Designing a minibinder for UPF0434 protein AMK73_06515

The starting design is an 88-residue helical minibinder that rests its first and third helices against UPF0434 protein AMK73_06515, from Planctomycetota. The target sequence may be just one domain of that protein.

Target: MANEEDNRRAAAPEVDEKLLSLLVCPACRQPVEPRGGLLRCTGCGLGYPVEDGVPVMLVEQAVPPETDPSAPSEDERP

Starting design: SNFNYDFKDPEVVLENVNGLIRFHSEVRKLVKEKKVKELREDLKELEEDIRDIREIIEKYPEPREIYSIMLPRTERLRRRVKAVIAAN

In silico complex, binder last:
């Protein structure tokens, strides 16, 4: 019961650490890291879902990079 | 399923594993789409991969750990593919 309560905040479903250390982003070949329930590319930001402890490494199914809402200094403001 | 067996080169293991993960990802897509004709071909490749992975685990100590991680995942995917073929 207690371990179900953290499902929203948990890191990606467990991917074996040794497997994770070998994975590269299929789009840009940079490493990936667990973030927000996905494996995120450290270079381009694409997010890959995990199923059955195995990542789904297809660019066509990737979640788009996150937009940084905290960068107002780069935008023109009135 | 054409693994490179030059395990002295650590890039070889990396390339093999990423290729296998990409293949698994494509197979899972076909399972969702119930593409039985394509899955029959994939089943043959999965069975070859399982055989090859078992041989690597038996004969090559250096890559044994990562292929031991991949073997049960490959076997589960084969079982799922067989179930979809049998149901359709």
């Amino acid at each position: 019961m207690a371990n179900e309560e953290d499902n929203r905040r948990a890191a990606a479903p467990e991917v074996d650490e040794k497997l994770l250390s070998l994975l590269v982003c299929p789009a840009c070949r940079q490493p990936v890291e667990p973030r927000g329930g996905l494996l995120r590319c450290t270079g381009c930001g694409l997010g890959y879902p995990v199923e059955d402890g195995v990542p789904v490494m297809l660019v066509e199914q990737a979640v788009p990079p996150e937009t940084d809402p905290s960068a107002p200094s780069e935008d023109e403001r009135p | 399923s054409n693994f490179n067996y030059d395990f002295k080169d650590p890039e070889v293991v990396l390339e093999n594993v990423n290729g296998l993960i990409r293949f698994h990802s494509e197979v899972r897509k076909l399972v969702k789409e119930k593409k039985v004709k394509e899955l029959r071909e994939d089943l043959k490749e999965l069975e070859e991969d399982i055989r090859d992975i078992r041989e690597i685990i038996e004969k090559y100590p250096e890559p044994r750990e990562i292929y031991s991680i991949m073997l049960p995942r490959t076997e589960r995917l084969r079982r799922r593919v067989k179930a979809v073929i049998a149901a359709n």

Helix 1 lies across the target's L19, L22, L23 and P55 to L58, with salt bridges around the edges, while helix 3 meets the target's D16, K18, L19, L22 and V54. All structures and binding outcomes here are computer predictions, not measurements. Each trial mutates the incumbent, the best design so far, and residues belong to the binder unless identified as the target's.

Trial 1. In helix 1, E15 forms a salt bridge with target R29 and N18 hydrogen-bonds to the backbone of target L22 and V24. In helix 3, E65 pairs with target K18. What does E15D/N18I/E65Q do?

Prediction: The design ranks far lower, and no reliable bound arrangement emerges. Isoleucine cannot make the amide's hydrogen bonds, a plausible cause, but either salt bridge could also matter.

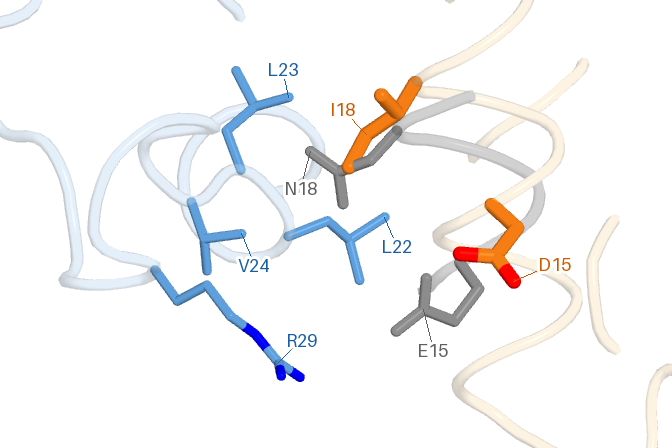
N18I and E15D near target L22, L23, V24 and R29, with old side chains gray, new ones orange and target residues blue. Here and below, any dashes link polar atoms that lie close in one sampled model; the text goes by what most predictions agree on, which may be fewer bonds.

Trial 2. I69, in helix 3, rests against target D16 and K18. How does I69S fare?

Prediction: Computed binding goes down. Serine hydrogen-bonds to target D16, but that apparently does not repay the lost packing.

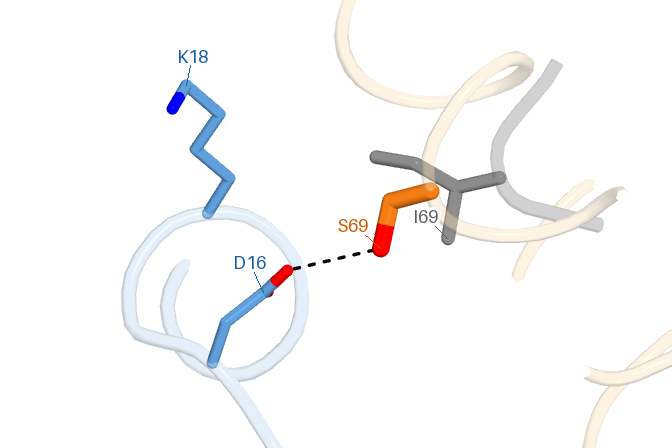
I69S beside target D16 and K18.

Trial 3. R73, further along helix 3, lies against target V54. What follows from the charge reversal R73E?

Prediction: It ranks higher and becomes the incumbent. Glutamate still touches target V54, which R28 now also reaches, and R76 takes over R28's salt bridge to target D52. The benefit may come from this rearrangement of neighbors.

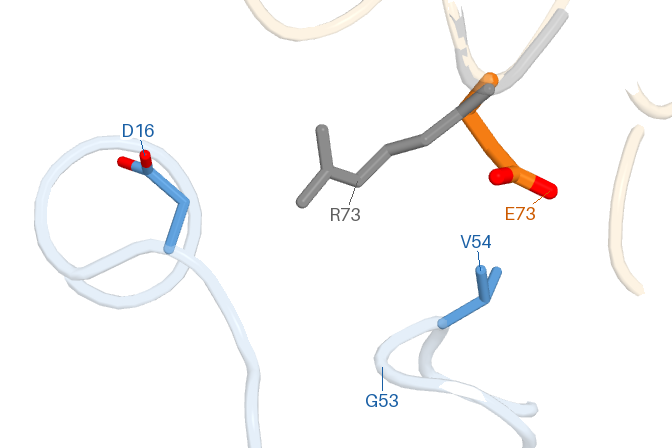
R73E with target D16, G53 and V54.

Trial 4. I21, in helix 1, nestles among target L19, L23, P55 and M57. What is the effect of I21F?

Prediction: It is predicted to weaken binding greatly. The ring keeps those partners and adds target V54, but S25 loses its hydrogen bond to the backbone of target P55. The extra bulk probably keeps the helix from seating closely.

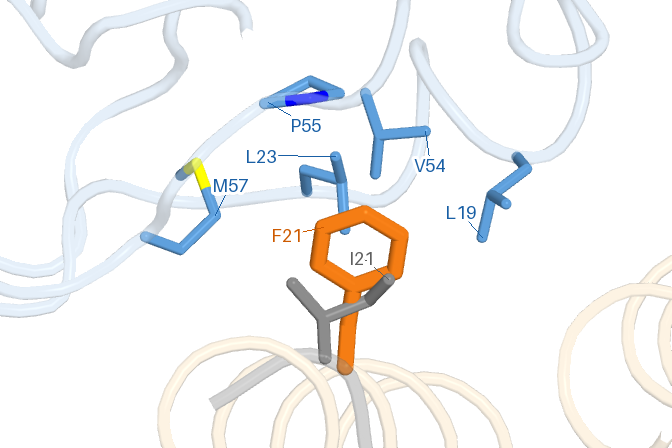
I21F among target L19, L23, V54, P55 and M57.

Trial 5. In helix 1, L14 touches target V24 and E26 grazes target L58. What about L14K/E26I?

Prediction: The pair is predicted to improve binding and is carried forward. K14 lies against target L22, I26 still only grazes target L58, and K29 and R76 lose their salt bridges. Removing an acid near an acidic target may help, but the contacts offer no clear explanation.

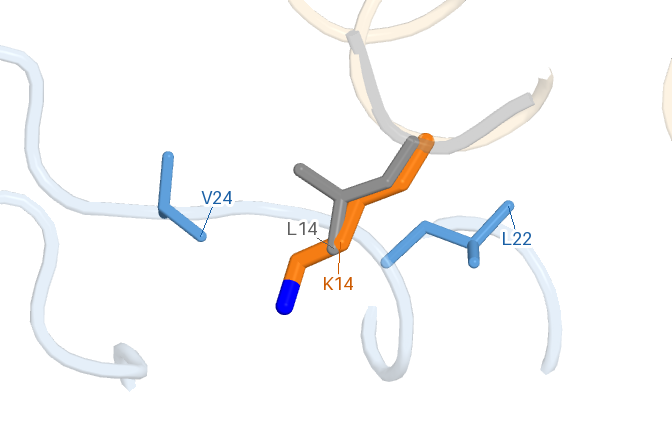
L14K beside target L22 and V24.

Trial 6. K29, in helix 1, now only brushes target L58 and Q61. Does K29R change anything?

Prediction: The ranking holds about level, so lysine stays. Arginine forms a salt bridge with target E60, perhaps too exposed to water to add much.

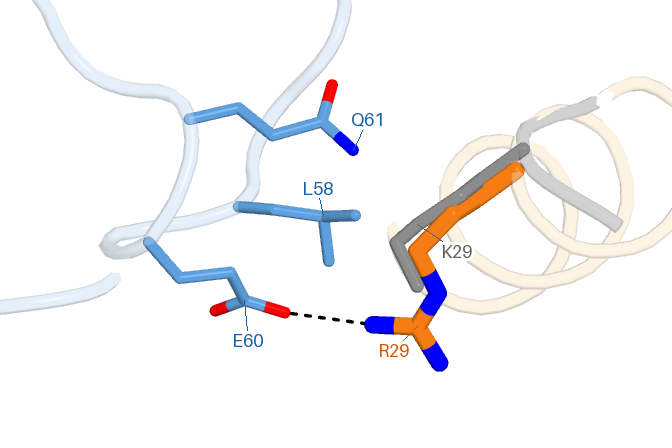
K29R near target L58, E60 and Q61.

Trial 7. N18 bonds to the target backbone and touches target L23, K29 has only glancing contacts, and K32, also in helix 1, pairs with target E51. How does N18Y/K29E/K32H compare?

Prediction: Computed binding drops sharply. Y18 touches target L23 but loses both backbone bonds, E29 hydrogen-bonds to target Q61, and H32 has no lasting partner. Losing the backbone bonds is a likely cause, though the mutations cannot be separated here.

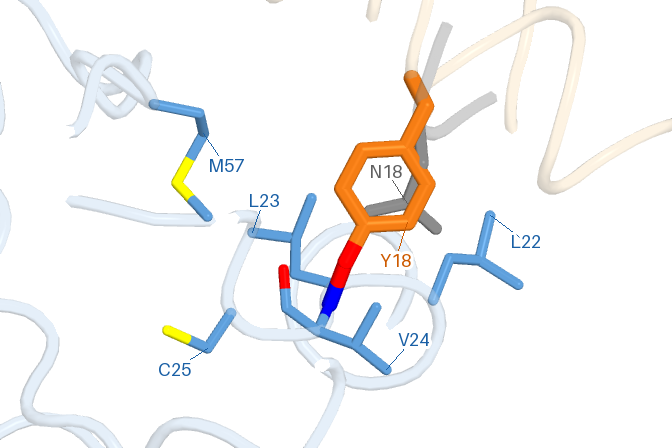
N18Y with target L22, L23, V24, C25 and M57.

Trial 8. N18 holds the backbone of target L22 and V24, K32 pairs with target E51, and I69 covers target D16 and K18. What comes of N18G/K32S/I69M?

Prediction: The combination is expected to hurt badly. M69 keeps isoleucine's partners, but G18 and S32 make no stable contact, and I66 slips off target L19. Glycine may both remove an anchor and loosen the helix.

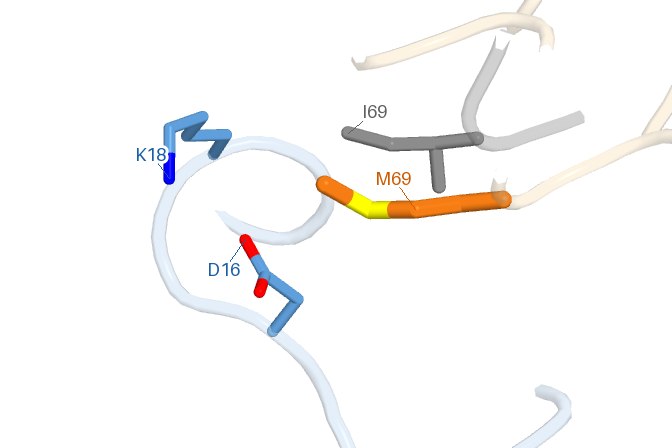
I69M beside target D16 and K18.

Trial 9. E15 pairs with target R29, N18 bonds to the target backbone, and E73 now just skims target V54. Where does E15Q/N18S/E73W land?

Prediction: It ranks far below the incumbent. W73 spreads over target L19, G53, V54 and P55, but Q15 loses the salt bridge, S18 merely grazes target V24, and I21 leaves target L19. Serine may be too short to replace asparagine, or tryptophan may crowd the interface.

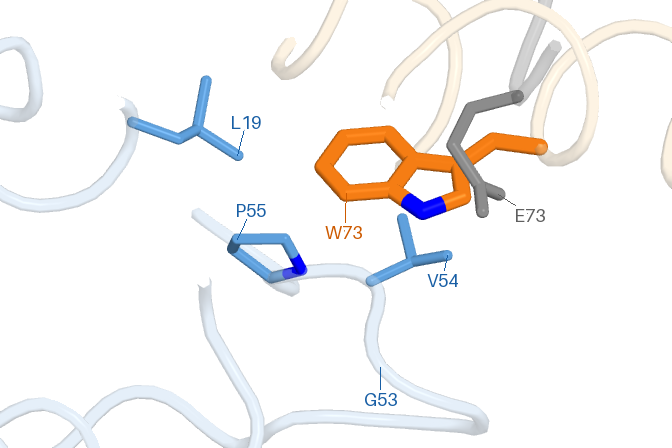
E73W with target L19, G53, V54 and P55.

Trial 10. S25, in helix 1, hydrogen-bonds to the backbone of target P55 and M57 and sits against target V56 and L58. N18 makes its own backbone bonds, and K29 brushes target L58 and Q61. What does N18V/S25W/K29N do?

Prediction: It is predicted to impair binding severely, leaving no trustworthy complex. Valine has no hydrogen-bonding side chain and tryptophan probably cannot fit serine's space, so both backbone attachments may be gone.

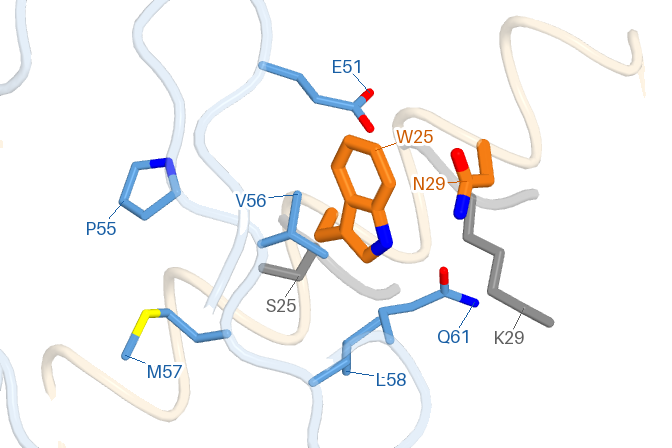
S25W and K29N near target E51, P55, V56, M57, L58 and Q61.

Trial 11. K32 forms a salt bridge with target E51. What happens with K32H alone?

Prediction: Computed binding is essentially unchanged, and the incumbent stands. Histidine hardly reaches target E51, so the bridge seems dispensable. This points to the mutations at 18 or 29 in trial 7.

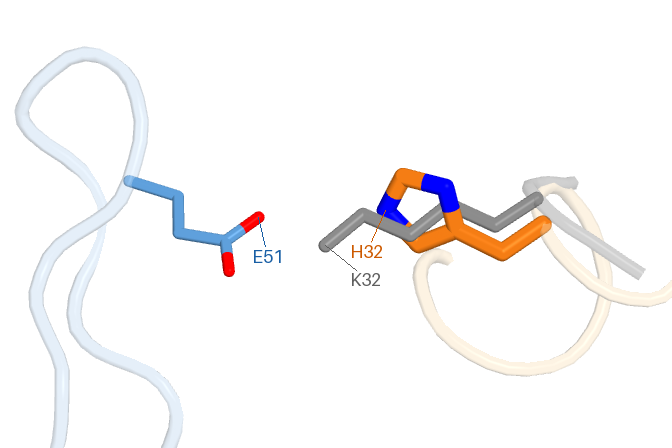
K32H beside target E51.

Trial 12. In helix 1, V12 has no regular target contact and R22 skims target M57 and L58. In helix 3, E73 skims target V54. How does V12A/R22I/E73M fare?

Prediction: The trio is expected to help and becomes the incumbent. M73 packs against target L19 and V54, I22 lightly touches target P26 and M57, and A12 stays clear, while E65 loses its bridge to target K18. Flexible, nonpolar methionine plausibly suits this greasy patch, though its share of the gain is not isolated.

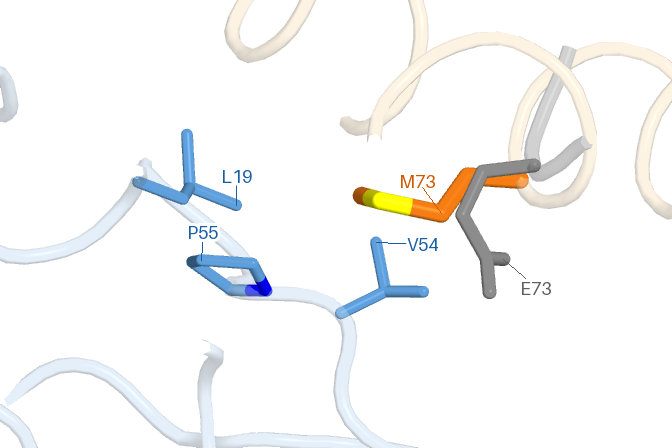
E73M with target L19, V54 and P55.

Trial 13. Y60 and E62 sit in a loop, without persistent target contacts. What is the effect of Y60M/E62K?

Prediction: The design ranks about the same and is not kept. Neither new residue engages the target, which may be why, although R28 trades a salt bridge with target E51 for a bond to the backbone of target P55.

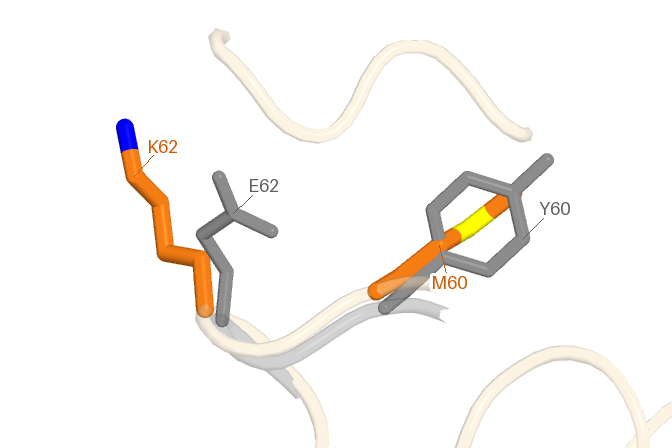
Y60M and E62K, with no target residue close enough to draw.

Trial 14. S25 bonds to the backbone of target P55 and M57, while its helix 1 neighbors R28 and K32 both pair with target E51. What follows from S25H/R28Q/K32R?

Prediction: Computed binding falls steeply. H25 still touches target V56 and L58 but loses both backbone bonds, Q28 gives up its salt bridge, and R32 keeps one. An oversized residue at 25 is a likely culprit, though losing R28 may contribute.

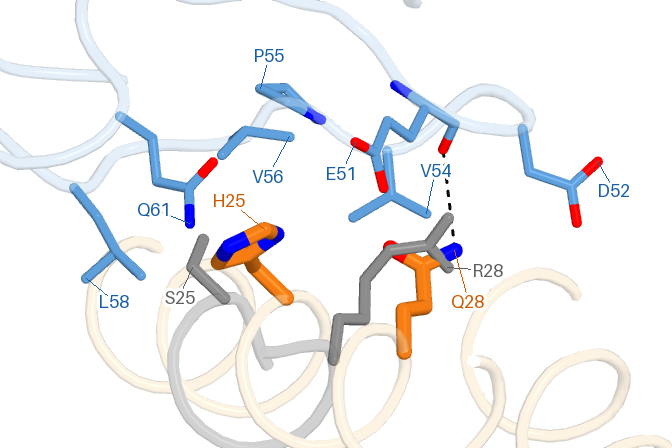
S25H and R28Q near target E51, D52, V54, P55, V56, L58 and Q61.

Trial 15. P72, in helix 3, makes no lasting contact with the target. Does P72E matter?

Prediction: The ranking hardly moves, and proline stays. Glutamate usually suits a helix better, but here it finds no target partner, and I69 loses touch with target K18.

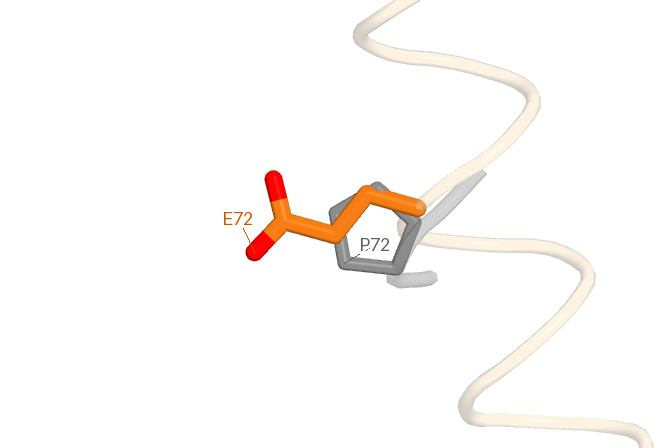
P72E, with no target residue near enough to show.

Trial 16. D9, in a loop, and E41 and E55, in helix 2, have no stable target contacts. What about D9N/E41K/E55D?

Prediction: Computed binding stays about where it was, and the incumbent remains. The replacements also stay off the interface, which probably explains their lack of effect.

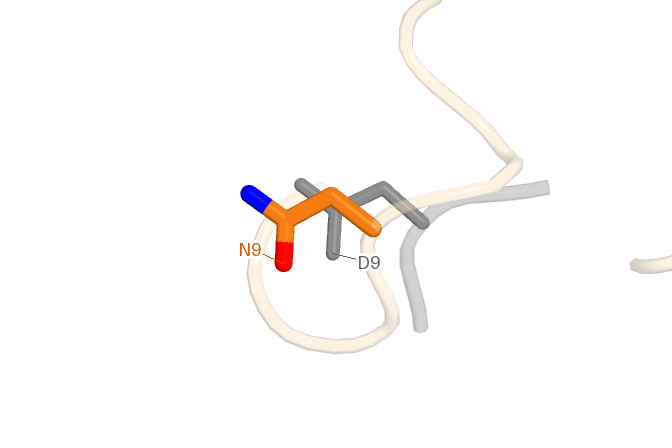
D9N, with no target residue within drawing range.

The best design overall comes from trial 12 and carries V12A/L14K/R22I/E26I/R73M. It ranks far higher than the start, and its interface is predicted with confidence.

Final design: SNFNYDFKDPEAVKENVNGLIIFHSIVRKLVKEKKVKELREDLKELEEDIRDIREIIEKYPEPREIYSIMLPMTERLRRRVKAVIAAN

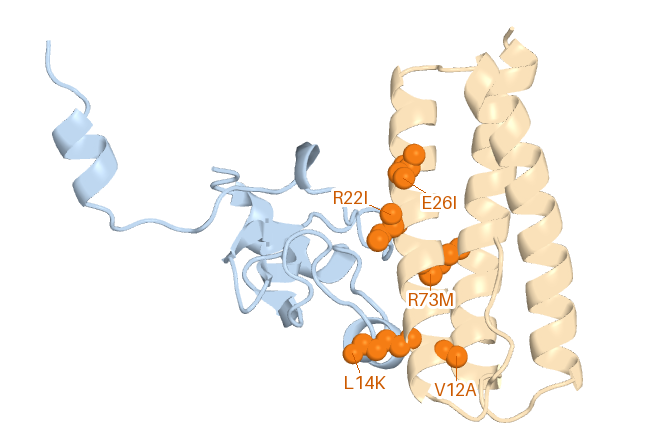
The final complex, with the target pale blue, the binder pale orange and side chains that differ from the start as orange spheres.

For this target, the predictions favor a snug nonpolar center flanked by small polar side chains that bond to exposed backbone. Asparagine at 18 holds target L22 and V24, and serine at 25 holds target P55 and M57. Every trial replacing either ranks far lower, although each includes other mutations. Between them, position 21 favors isoleucine over a bulky ring. V17, I66, I69 and M73 extend the packing across target D16, K18, L19, L22 and V54, with lysine's long chain at 14 also reaching target L22.

At the rim, R28, K29, K32 and R80 face the target's acidic E51, D52 and E60, but the individual salt bridges from 29 and 32 seem to count for little. The predictions argue against enlarging 21 or 25, removing the amide at 18, or trading packing at 69 for a small polar side chain.